Side-chain replacements in a minibinder against ribosomal protein uL10

The target was the large ribosomal subunit protein uL10 from Puniceicoccales.

Target sequence: MQPEKKFLVEEVGQYLEKSDYVYLADFERVTVAETEELRRILAEVGAEFHVVKNRILKIAASDREMPIEEENYRGPTALVVGGENAAGVAKALEKFFKDKKKLEIKGGVLDNNPLSASQISDLAKLPSKEILQAQLLGLLNQPASQMVRIIQAVPQGLLNVLHAKSEQDG

Starting minibinder sequence: SRAERRRRYRETRKKLKKALEKQKKKVEEEGGEEGAEKFEKVIELALSLFSLLMFEFGDFDEDPAFQEAMRRLQ

All structures and effects on binding were computed, and none was tested by experiment.

The first mutant replaced E with L at binder position 56, in helix 2. The glutamate had touched target N85 and formed hydrogen bonds with the backbone of E84 and A86. The replacement made for a better predicted binder and entered the parent sequence. The leucine gave up those contacts and lay against target L123, suggesting that this site rewarded nonpolar packing.

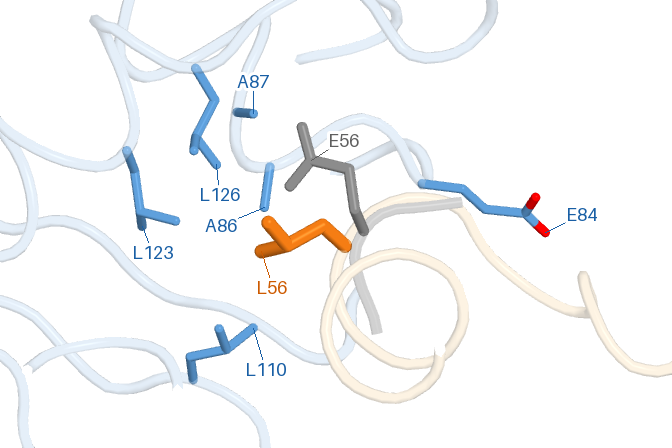
E to L at position 56 near target A86, L110 and L123, with the old side chain in gray (overlaid on the new pose), the new one in orange and target residues in blue. Dashes in these pictures mark polar contacts in a single prediction; some don't hold up in repeat predictions, and the text doesn't count them.

The replacement of V with Y at position 42, in helix 2, removed a valine that had rested on target L139, M147 and V148. Predicted affinity stayed about level, and the parent sequence was kept. The tyrosine hydrogen-bonded to the backbone of target L139 and still touched M147, but packing against V148 was lost, so gain and loss may have cancelled.

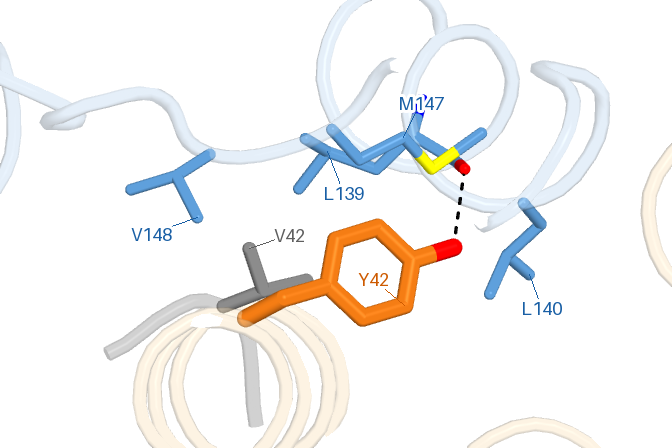
V to Y at position 42, with target L139, M147 and V148.

Another mutant combined K to N at position 14, V to R at position 42 and G to K at position 58. Binder K14 had no stable target contact, V42 lay on the same nonpolar patch, and G58, in a loop, only grazed target E84. Of the parent sequence and the mutant, the better predicted binder was the mutant, which became the new parent. R42 hydrogen-bonded to the backbone of target L139, Q142, P143 and Q146 while still packing against L139 and V148. Arginine suits exposed backbone carbonyls, and binder N14 and K58 made no lasting contact, so R42 was the likeliest contributor, although it was not tested alone.

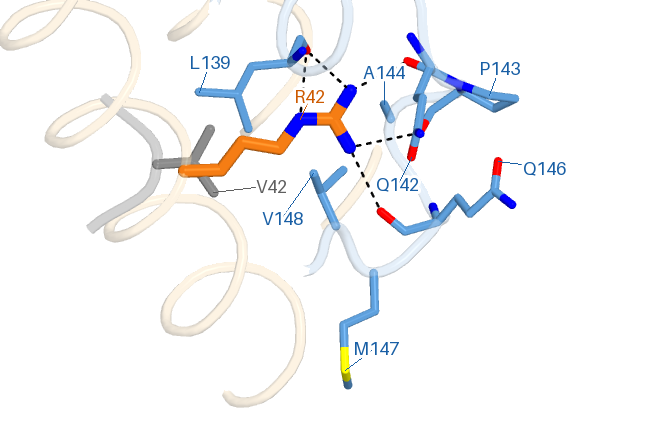
V to R at position 42, with target L139, Q142, P143, Q146 and V148.

In helix 2, A was replaced with V at position 46, where the alanine had touched target L139. Affinity was predicted to be neither gained nor lost, and the alanine was retained. The valine also reached target L136 and L140, but binder L16 and L20 lost their hold on L140, so the added bulk apparently just redistributed the packing.

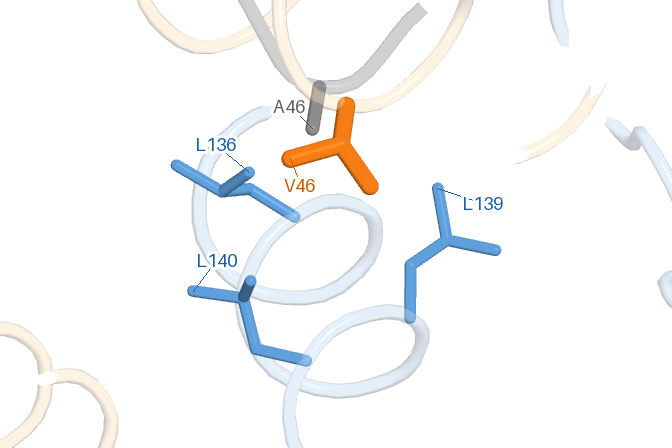
A to V at position 46, with target L136, L139 and L140.

The next mutant carried S to M at position 48, L to V at position 53 and F to L at position 60. Binder S48 had contacted target L159, L53 had lain against L132 and L136, and F60 against Q133 and L136. Together these made for a worse predicted binder and were discarded. M48 added a contact with target H163 and L60 kept the same partners, but V53 no longer reached L136. Smaller side chains may have covered this leucine-rich helix less well, though no replacement was isolated.

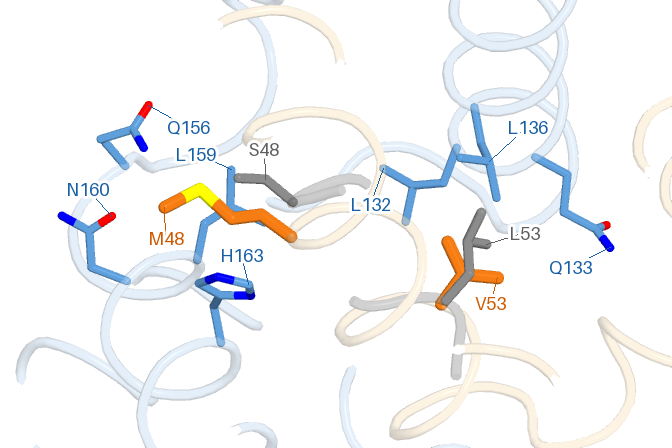
L to V at position 53 and S to M at position 48, with target L132, L136, L159 and H163.

The replacement of D with I at loop position 63 removed an aspartate that had hydrogen-bonded to target Q133. Modelled affinity remained roughly level, and the parent sequence stood. The isoleucine scarcely met Q133, while binder K58 gained a salt bridge with target D20. The original bond was probably of little value or was offset.

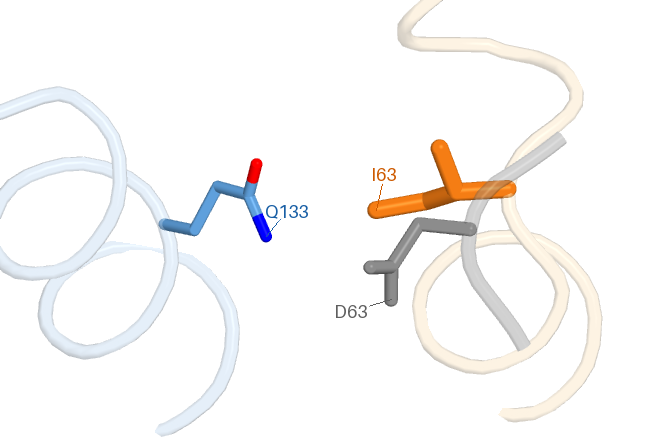
D to I at position 63, with target Q133.

At position 50, in helix 2, F was replaced with V. The phenylalanine had only brushed target L136. Neither the mutant nor the parent sequence was clearly the better predicted binder, so F50 stayed. The valine packed against L136, suggesting that an aromatic ring was not needed here.

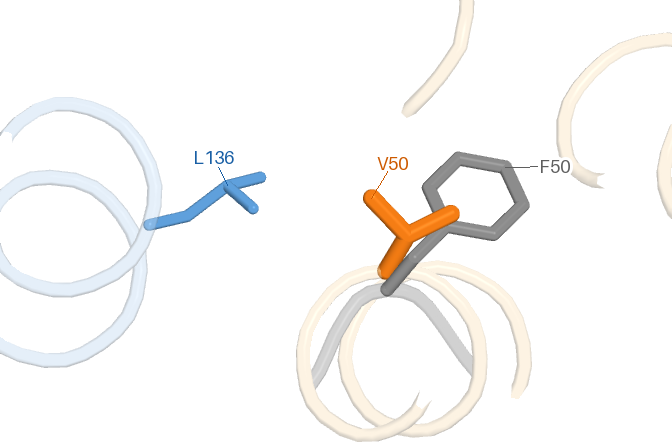
F to V at position 50, with target L136.

A further mutant combined G to A at position 35, R to V at position 42 and A to V at position 46. Binder G35 had no persistent contact, R42 bonded to the target backbone from L139 to Q146, and A46 touched L139. Predicted affinity was lost, and the mutant was set aside. V42 lay against target A144 and M147 without those bonds, V46 touched L139, and A35 remained out of contact. Since V46 alone had been neutral, removal of the arginine was the most plausible cause.

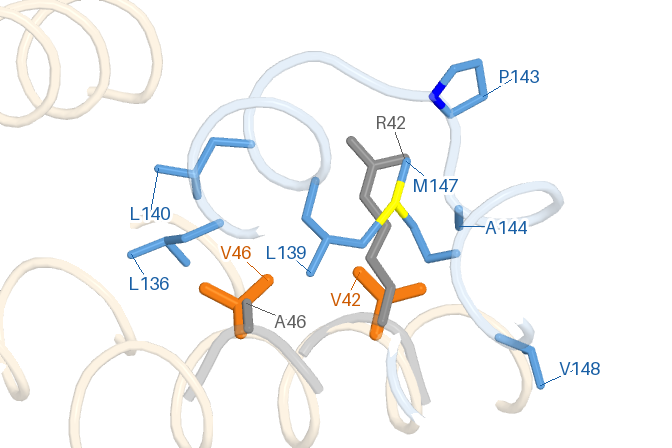
R to V at position 42 and A to V at position 46, with target L139, A144 and M147.

In helix 1, Q was replaced with M at position 23, where the glutamine had rested against target A144. This made for an essentially unchanged binder in the prediction and was not adopted. The methionine kept the same contact, which seemed indifferent to side-chain polarity.

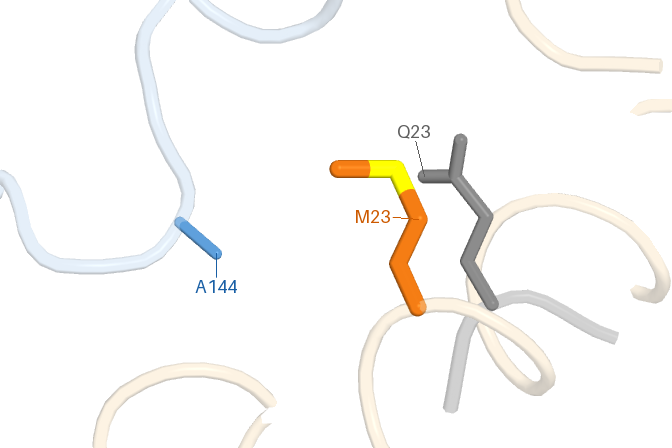
Q to M at position 23, with target A144.

The replacement of L with E at position 20, also in helix 1, removed a leucine that had packed against target L140. Predicted affinity fell relative to the parent sequence, which was retained. The glutamate found no stable partner, and binder R42 lost its bond to target Q146. A charged group was probably a poor substitute for nonpolar cover over L140.

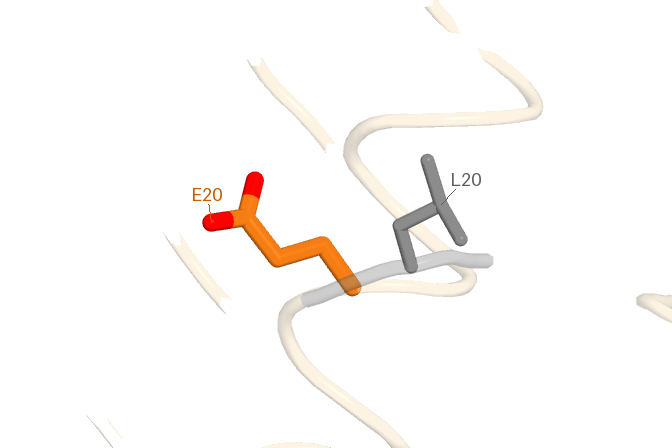
L to E at position 20, with the old binder overlaid on the new pose and no target residue near enough to be drawn.

The following mutant carried R to F at position 42, L to Y at position 52 and L to K at position 56. Binder R42 had bonded to the target backbone, L52 had touched target L126 and L132, and L56 had touched L123. The parent sequence was by far the better predicted binder and was kept. The mutant could not be placed reliably on the target, so its contacts offered no explanation. Losing the arginine's bonds, crowding position 52 and charging position 56 could each have contributed.

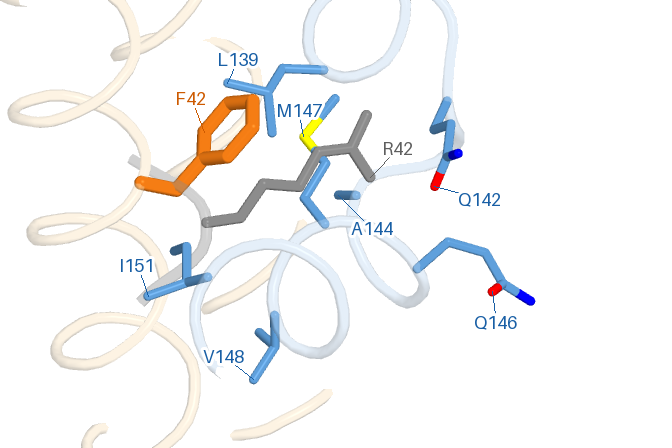
R to F at position 42, with target L139, Q142, Q146 and V148.

At position 23, Q was next replaced with L, again removing the glutamine beside target A144. Predicted affinity was neither appreciably gained nor lost, and Q23 remained. The leucine made no consistent contact, which, together with the methionine result, suggested that this position contributed little.

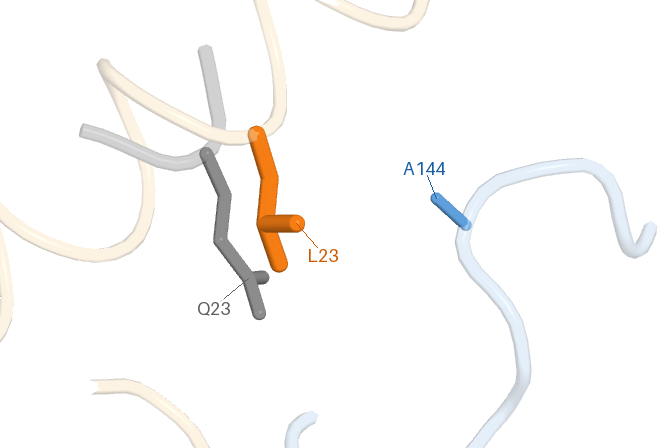
Q to L at position 23, with target A144.

Another mutant combined L to F at position 45, F to K at position 55 and F to I at position 57. Binder L45 had touched target L139 and I150, F55 had lain against D111 and L162, and F57 against K129. The combination made for a much worse predicted binder and was dropped. F45 additionally reached target V154 and I57 still met K129, but K55 lost L162, and binder R42 loosened its hold on Q142 and Q146. Loss of aromatic packing or crowding near R42 may have been responsible, but the effects could not be separated.

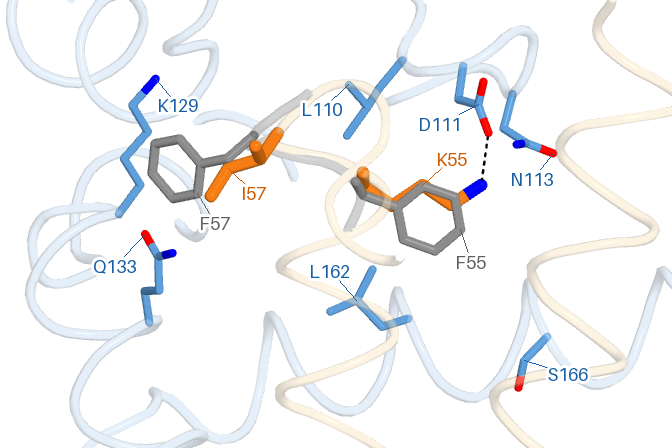
F to K at position 55 and F to I at position 57, with target D111, K129 and L162.

The replacements R to Y at position 13, S to K at position 48 and M to F at position 54 were made together. Binder R13 had only skimmed target H163, S48 had touched L159, and M54 had no regular contact. Predicted affinity rose markedly, and the mutant became the parent sequence. Y13 packed against target S166, while K48 kept L159 and hydrogen-bonded to N160. Lysine offers a nonpolar stem and a hydrogen-bonding tip, the latter absent from the methionine tried earlier. F54 made no lasting contact, and the gain could not be assigned to any one replacement.

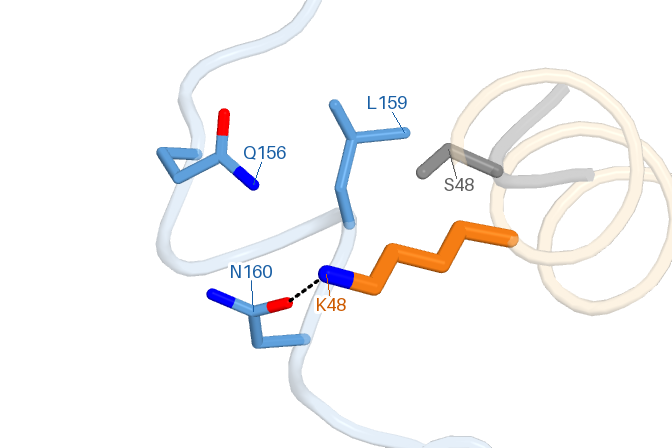
S to K at position 48, with target Q156, L159 and N160.

The next mutant carried A to V at position 46, F to R at position 55 and K to P at position 58. In the parent sequence, A46 touched target L139, F55 lay against D20, L110, D111 and L162, and K58 shared a backbone hydrogen bond with E84. The better predicted binder of the two was the parent sequence, which was retained. V46 again reached target L136 and L140. R55 formed a salt bridge with target D111 and hydrogen bonds with L162 and S166, but left D20 and L110. P58, which lacks a backbone NH, lost the bond to E84. The new polar contacts apparently did not repay these losses, though neither R55 nor P58 was tested alone.

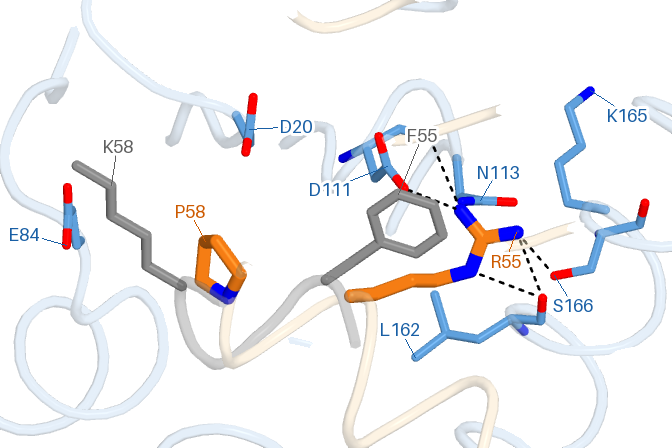
F to R at position 55 and K to P at position 58, with target D20, E84, D111, L162 and S166.

The best design overall carried Y13, N14, R42, K48, F54, L56 and K58. It was predicted to bind far better than the starting design, with a confidently modelled interface.

Final sequence: SRAERRRRYRETYNKLKKALEKQKKKVEEEGGEEGAEKFEKRIELALKLFSLLFFLFKDFDEDPAFQEAMRRLQ

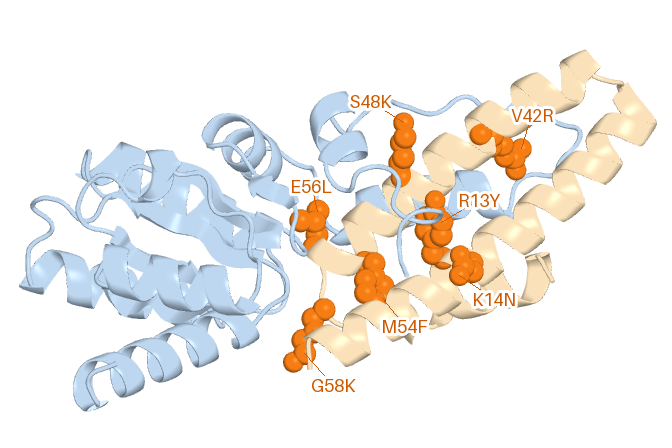
The final complex, with the target in pale blue, the binder in pale orange and side chains differing from the start as orange spheres.

The predictions favored a nonpolar binder face, centered on helix 2, with polar groups at its margins. Binder L45, L49, L53 and F60 covered the target surface formed by L132, L136, L139 and L159, while R2, R5 and R6 met target E17, D20, D111 and D169. Single replacements supported leucine over glutamate at binder position 56, against target L123, and at position 20, against target L140. Evidence from combined replacements favored arginine at 42 for the target backbone around Q142, phenylalanine at 55 between target L110 and L162, and the set of Y13, K48 and F54, with the lysine reaching target N160. Binder positions 23, 46, 50 and 63 tolerated the replacements tried singly, without benefit. The predictions argued against charge at positions 20, 55 and 56 and against removing R42, and more tentatively against smaller side chains at 53 and 60 or proline at 58.